The starting design was a 125-residue nanobody with no reliably placed position on its target, a cytochrome b5 heme-binding domain-containing protein from Endopterygota. All structures here, and the effects of every change, were computed rather than measured.

Target sequence: MSSKYEMCEISENNGKNGKPVWIVVKGVVYDVTKFLKDHPGGEELILEYAGKDATRAFNDAGHSIDAIQDMKMYKIGVVDNQKV

Starting nanobody: QVQLVESGGGSVQAGGSLRLSCAASGSTSRILSVGWFRQAPGKEREGVAALFLMFGKTYYANSVKGRFTVSLDNAKNTVYLQMNSLKPEDTALYYCAAKVPPRRSSSSYEPIKYWGQGTQVTVSA

Predicted structure:
């Protein structure tokens, strides 16, 4: 089931104070906490993207289709774009 | 079902260079990251470098920044660790590890981690 999240809620899930690590790619919210546990450099990557939209970095890396499909196991919802 | 084989270790004098290889086979399209680790006798295993394939981002431990470079050859499914300006403190057994998402029946969410058998690097003063 896909939940909708506002960016303010997403930004709180930045890996600090025992919070999970959420990232946004192309409007989809992923909880990558367990993927990054005990990974070298996971903390630095968390600081750069945790609680944030990482779409540009994802696109610049050139792995969009395969990485998105493999990331579906971590999907928790979508960004709520209720008003522009 | 990923297999990792390290190679390229050996002995070198301080100031020298080595290039380690981590050749991956099996379900390699599912790999989301590759990390290099090392363990010297009597010490805890430590992360040395990593490549986050999803973002093309690299990480280096402070002790190796500017001396080590991680890179990927997609055609060969091989991750390299170029080690320059080697120091005796770099002497260790070096491992690569890969992380993949769990299988589709994923009540666990824990990533699956695959390890190589390791390759020895010895740097003499």
């Amino acid at each position: 089931m896909s939940s909708k999240y506002e960016m303010c809620e997403i930004s709180e899930n930045n890996g600090k104070n025992g919070k999970p690590v959420w990232i946004v790619v192309k409007g989809v919210v992923y909880d990558v906490t367990k993927f990054l546990k005990d990974h070298p450099g996971g903390e630095e990557l968390i600081l750069e993207y945790a609680g944030k939209d990482a779409t540009r970095a994802f696109n610049d890396a050139g792995h969009s289709i395969d990485a998105i499909q493999d990331m579906k196991m971590y999907k928790i919802g979508v960004v709520d774009n209720q008003k522009v | 079902q990923v297999q990792l084989v390290e190679s390229g270790g050996g002995s070198v004098q301080a100031g020298g260079s080595l290039r380690l290889s981590c050749a991956a086979s099996g379900s390699t399209s599912r790999i989301l990251s590759v990390g290099w680790f090392r363990q010297a006798p009597g010490k805890e295993r430590e992360g040395v470098a990593a490549l986050f394939l999803m973002f093309g981002k690299t990480y280096y431990a402070n002790s190796v920044k500017g001396r080590f470079t991680v890179s990927l050859d997609n055609a060969k499914n091989t991750v390299y660790l170029q080690m320059n300006s080697l120091k005796p403190e770099d002497t260790a057994l070096y491992y690569c590890a890969a992380k993949v998402p769990p299988r589709r029946s994923s009540s666990s969410y824990e990533p699956i981690k695959y390890w190589g058998q390791g390759t020895q690097v010895t740097v003499s003063a």

Residues are numbered sequentially along each chain, without an antibody numbering scheme.

The first trial, P102V in the binder's CDR3 loop, improved predicted binding and was carried forward. The nanobody now settled into a pose, yet V102 made no lasting contact with the target. Replacing the rigid proline may have helped indirectly, by letting the loop rearrange.

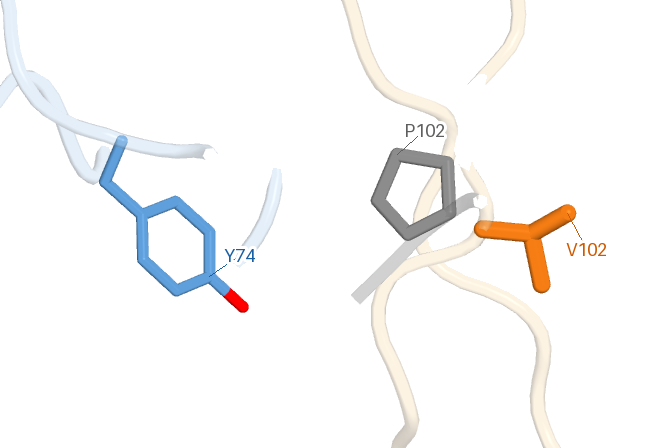
P102V near target Y74, with the old side chain gray, the new one orange and target residues blue, as in all the close-ups. The close-ups each come from a single predicted structure, whose polar contacts are dashed; some don't hold up in repeat predictions, and the text doesn't count them.

Next door, R103Y compromised predicted affinity. The arginine had rested against target M73, and with tyrosine the pose became uncertain. An aromatic ring can suit methionine, but perhaps this spot needed arginine's flexibility or charge.

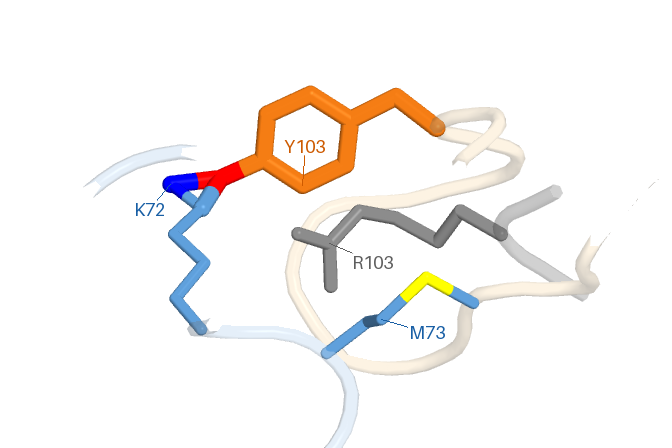
R103Y with target K72 and M73.

F52Q, in CDR2, was predicted to be severely detrimental. The phenylalanine had lain against target H39, G41 and L45, and glutamine left no dependable pose. Glycine exposes the backbone to a flat ring, a fit that a flexible polar side chain probably could not reproduce.

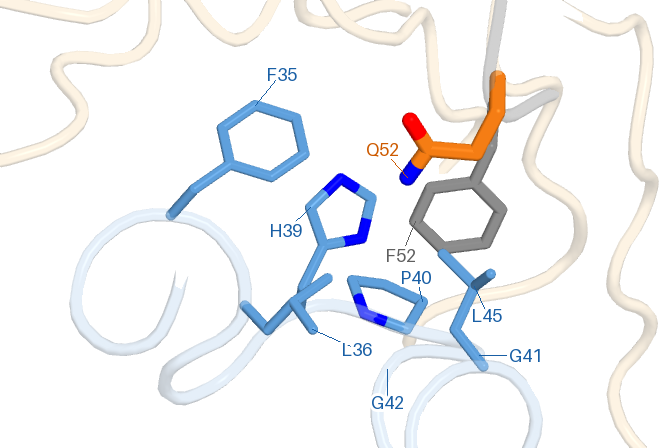
F52Q laid onto the earlier design's pose, with target F35, L36, H39, P40, G41, G42 and L45.

With L32F in CDR1, the modelled binder engaged the target better, and the change was kept. Leucine had touched target F35 and Y74; phenylalanine held both and also reached target V32 and L36, apparently filling this hydrophobic patch more fully. Binder R30, F52 and P101 gained contacts too.

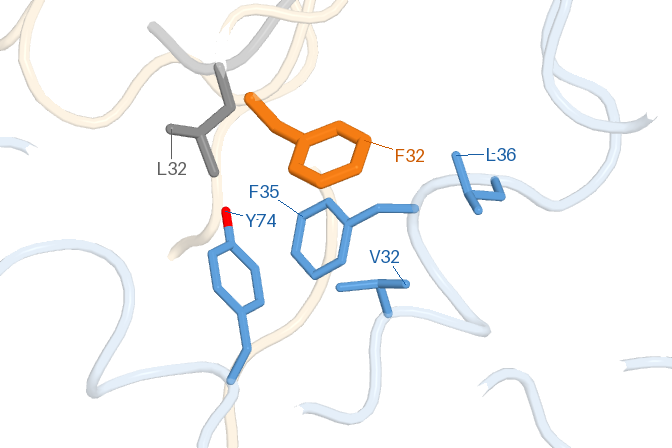
L32F with target V32, F35, L36 and Y74.

With F52Y+M54F+Y109K, the binder was predicted to fall far short of the best design so far. Binder F52 had covered target L36, H39, G41 and L45. Binder M54 had touched target M71 and made a backbone hydrogen bond to H63, while Y109, in CDR3, had leaned on target M73. The variant could not be placed reliably, and the trial could not single out a cause.

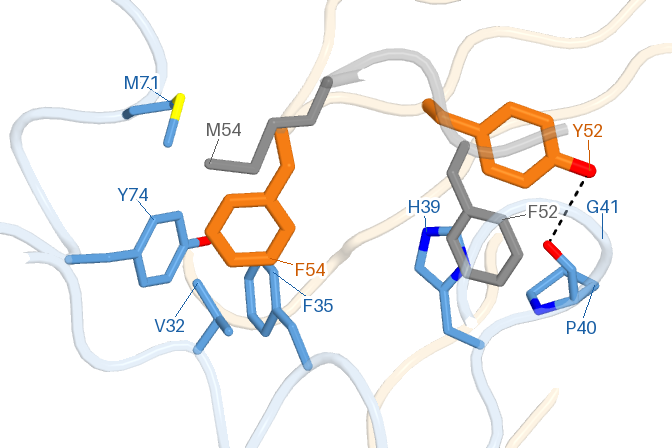
M54F and F52Y with target V32, F35, H39, P40, G41, M71 and Y74.

Predicted affinity after F55Y was far lower. This CDR2 phenylalanine had nestled among target I23, L45, Y49, A54 and A57, and adding a single hydroxyl unsettled the whole pose. The largely nonpolar pocket probably offered that group neither room nor a hydrogen-bond partner.

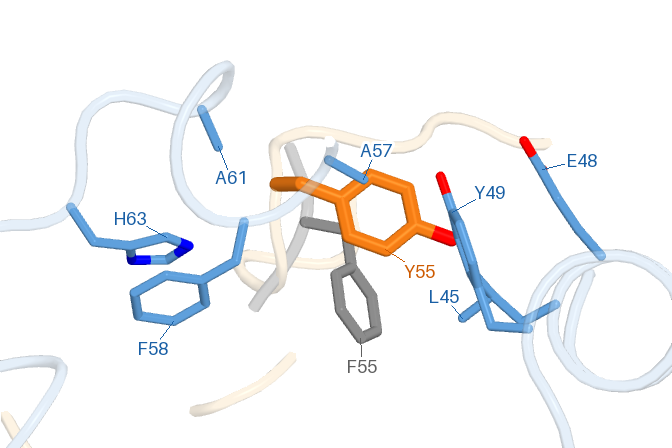
F55Y laid onto the earlier design's pose, with target L45, E48, Y49, A57, F58, A61 and H63.

L53D, also in CDR2, reduced predicted binding. Its backbone hydrogen bond to target H63 survived, and binder R30 traded target M73 for a salt bridge with D70. However, binder F32 lost target L36 and binder F52 lost target G41, suggesting that the charged side chain disturbed nearby packing.

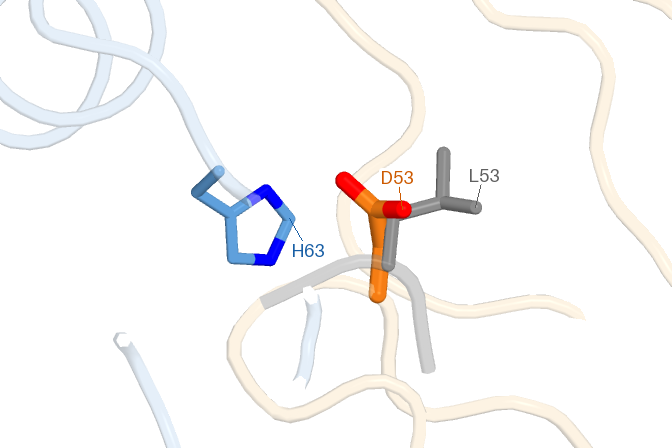
L53D with target H63.

P101L, in CDR3, weakened the computed affinity. Leucine touched the same target residues as proline, F35, M73 and Y74, but binder F32 lost target V32. Proline's compact ring may have braced the loop or left its neighbor more room.

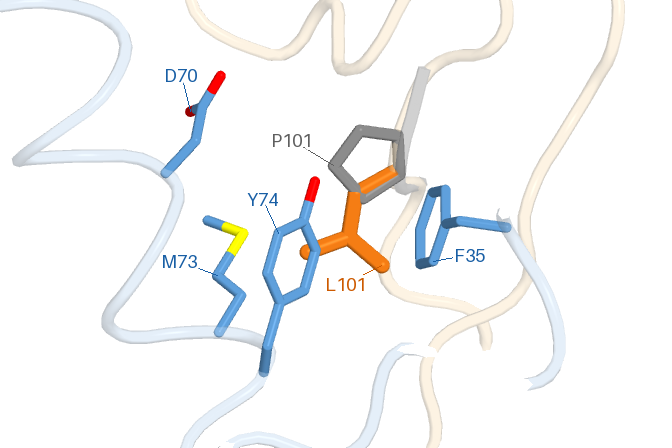
P101L with target F35, D70, M73 and Y74.

The prediction for S29F, in CDR1, was unfavorable. Serine had only grazed target D70, and phenylalanine found no consistent partner. The pose shifted: binder R30 gained a salt bridge to target D70 but left M73, and binder F32 lost target V32 and L36. Once again, that salt bridge did not seem to repay lost hydrophobic contact.

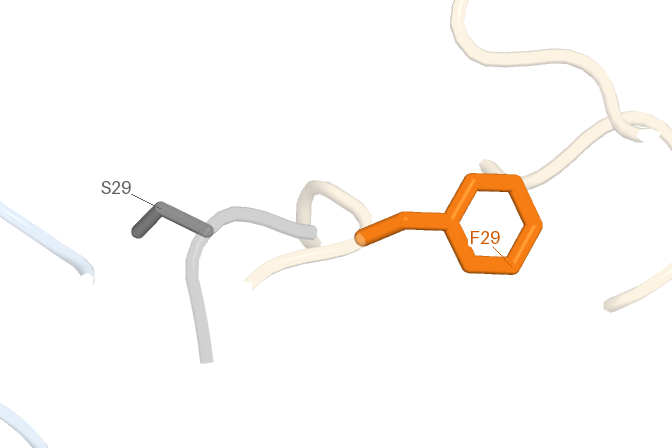
S29F, with the old binder laid onto the new pose and no target residue close enough to draw.

With Y109F, the modelled binder engaged the target about as well as the best design so far, which stayed in place. Both rings lay against target M73, so the hydroxyl appeared dispensable.

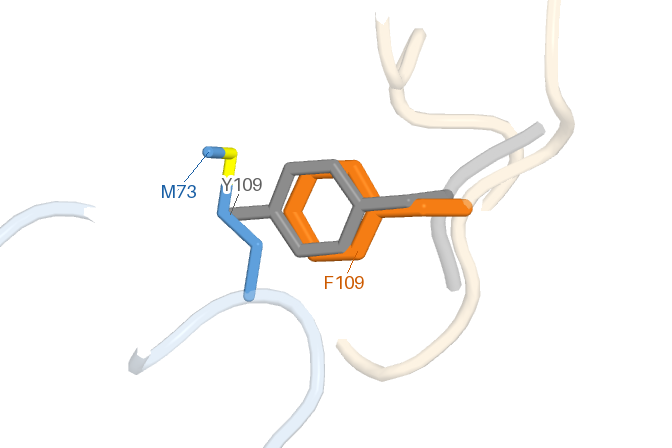
Y109F with target M73.

With F52W, the binder was predicted to underperform. Tryptophan retained phenylalanine's partners, added target P40 and G42, and hydrogen-bonded to the P40 backbone. Meanwhile binder F32 lost target L36 and binder S33 lost target H39. The larger ring may have won its contacts at its neighbors' expense.

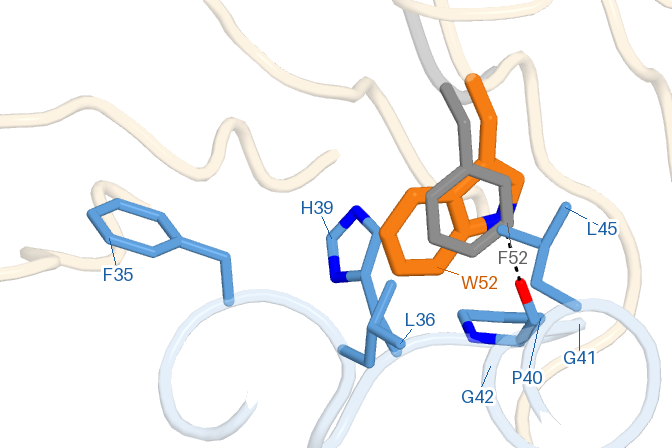
F52W with target F35, L36, H39, P40, G41, G42 and L45.

Predicted affinity after P101F was lower. The ring kept target F35 and Y74 but exchanged M73 for D70, and binder R30 also lost target M73. Together with the leucine result, this suggested that the position suited proline's small size or rigidity.

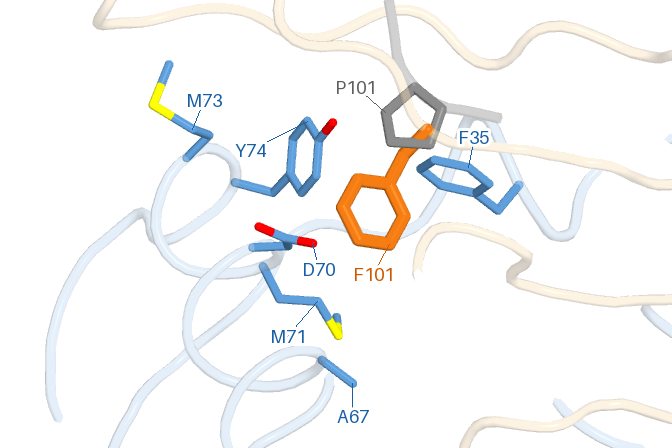
P101F with target F35, A67, D70, M71, M73 and Y74.

G56F, in CDR2, sharply reduced predicted binding. Glycine had just brushed target A61, and with phenylalanine no clear pose remained. There may have been no space for a ring, or the loop may have needed a backbone bend that glycine makes easily.

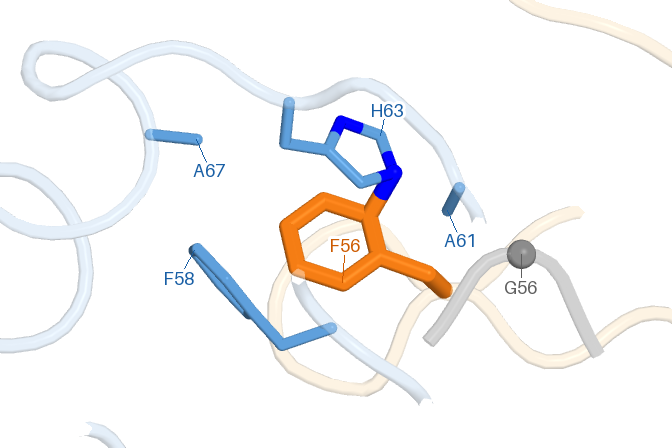
G56F with target F58, A61, H63 and A67.

Y59F, further along CDR2, left computed affinity essentially unaltered and was not kept. Either ring rested on target P40, G41 and E44, although binder F55 lost target L45 in the variant. In this design, the hydroxyl seemed to add little.

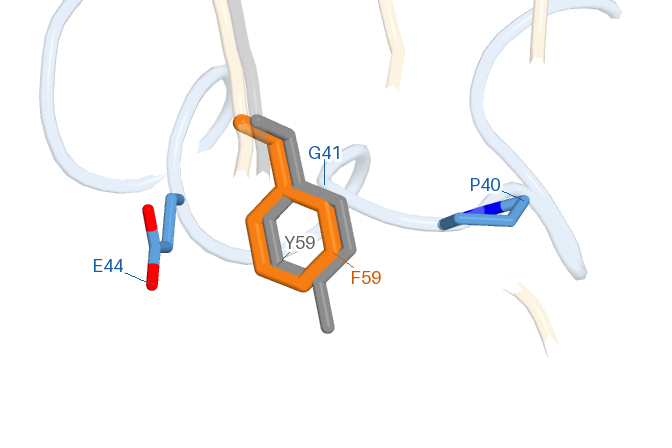
Y59F with target P40, G41 and E44.

F52Y+K99L+S105G was predicted to be beneficial and became the best design so far. Compared with phenylalanine, binder Y52 gave up packing against target L36 and H39, kept G41 and L45, and added P40. It also hydrogen-bonded to the backbone of target H39, P40 and G42, a loop whose exposed polar groups could suit a hydroxyl.

In CDR3, binder K99 had touched target F35 and H39 and hydrogen-bonded to the backbone of F35 and K37; leucine simply lay against target F35 and D38. Position 105 made no stable contact before or after. Binder G35, F37 and A50 gained contacts at target H39 or P40, while S33, K57 and Y59 lost some of theirs. Tyrosine's bonds offered a plausible explanation, but none of the three changes was tested alone.

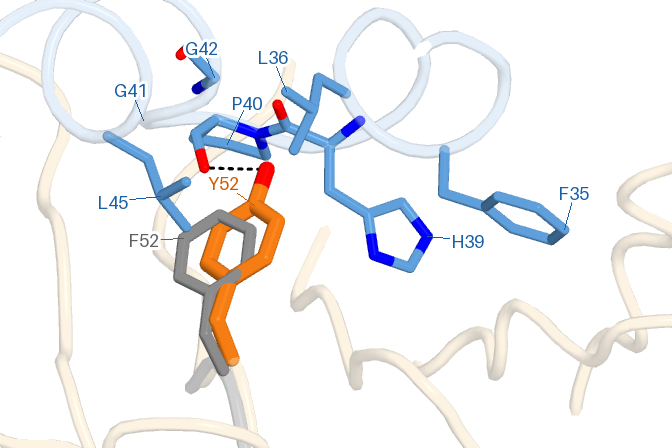
F52Y with target F35, L36, H39, P40, G41, G42 and L45.

With Y109K alone, the modelled binder engaged the target far worse. Tyrosine had lain against target M73; lysine instead made hydrogen bonds at M73 and Y74 and sat against target K34, another positive charge. Binder R30 gained the salt bridge to target D70, but binder F32 lost target V32 and L36. Since phenylalanine had been tolerated at 109, losing the ring or adding charge probably did the damage. This change may also have hurt the earlier combination that contained it.

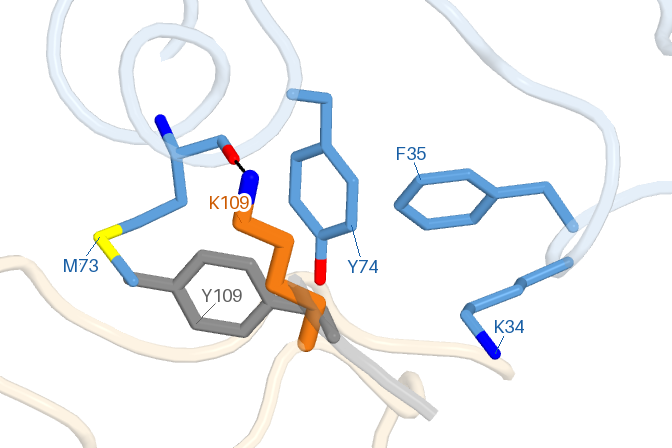
Y109K with target K34, F35, M73 and Y74.

With L53I+M54F+Y59V, the binder was predicted to trail the best design so far by a wide margin. Positions 53 and 54 kept their backbone bonds to target H63. Binder F54 retained target M71 and exchanged F58 for I23, V32 and Y74. Binder Y59 had by now been touching target G41, E44 and L45 and hydrogen-bonding to E48, but valine reached only G41. Binder F55 also lost target A54 and A57. Crowding at 54 or the missing ring at 59 could have contributed, though the changes were not separated.

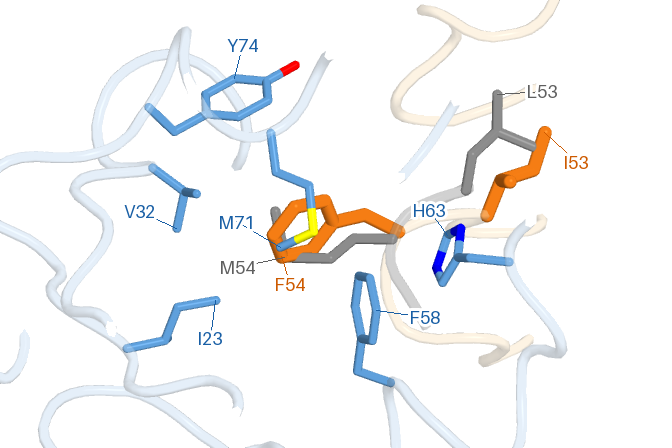
M54F and L53I with target I23, V32, F58, H63, M71 and Y74.

The best design overall carried L32F+F52Y+K99L+P102V+S105G. It was predicted to bind far better than the start, with moderate confidence in the modelled interface.

Final nanobody: QVQLVESGGGSVQAGGSLRLSCAASGSTSRIFSVGWFRQAPGKEREGVAALYLMFGKTYYANSVKGRFTVSLDNAKNTVYLQMNSLKPEDTALYYCAALVPVRRGSSSYEPIKYWGQGTQVTVSA

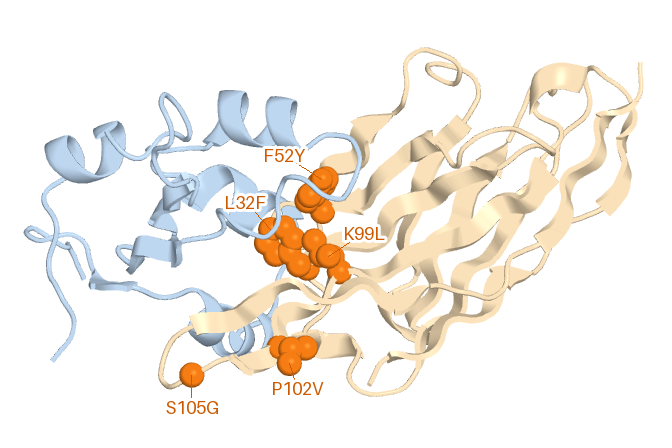
The whole final complex, with the target pale blue, the binder pale orange and side chains that differ from the start as orange spheres.

For this target, the predictions favored well-fitted rings on hydrophobic patches. Binder position 32 preferred phenylalanine against target V32, F35, L36 and Y74, and position 55 preferred phenylalanine, without a hydroxyl, in the pocket around target I23, L45 and Y49. Position 52 suited a single aromatic ring against the target's H39–G42 loop, with tyrosine succeeding alongside K99L+S105G. Either tyrosine or phenylalanine served at 59 and 109 when compared. Binder P101 and G56 were best left small, and L53 and M54 anchored CDR2 to target H63 through their backbones.

The predictions argued against extra bulk at binder positions 29, 52, 56 and 101, glutamine at 52, tyrosine at 103, and the charges tried at 53 and 109. They also gave little reward for new polar bonds or additional contacts when those came with a loss of the hydrophobic packing around binder F32.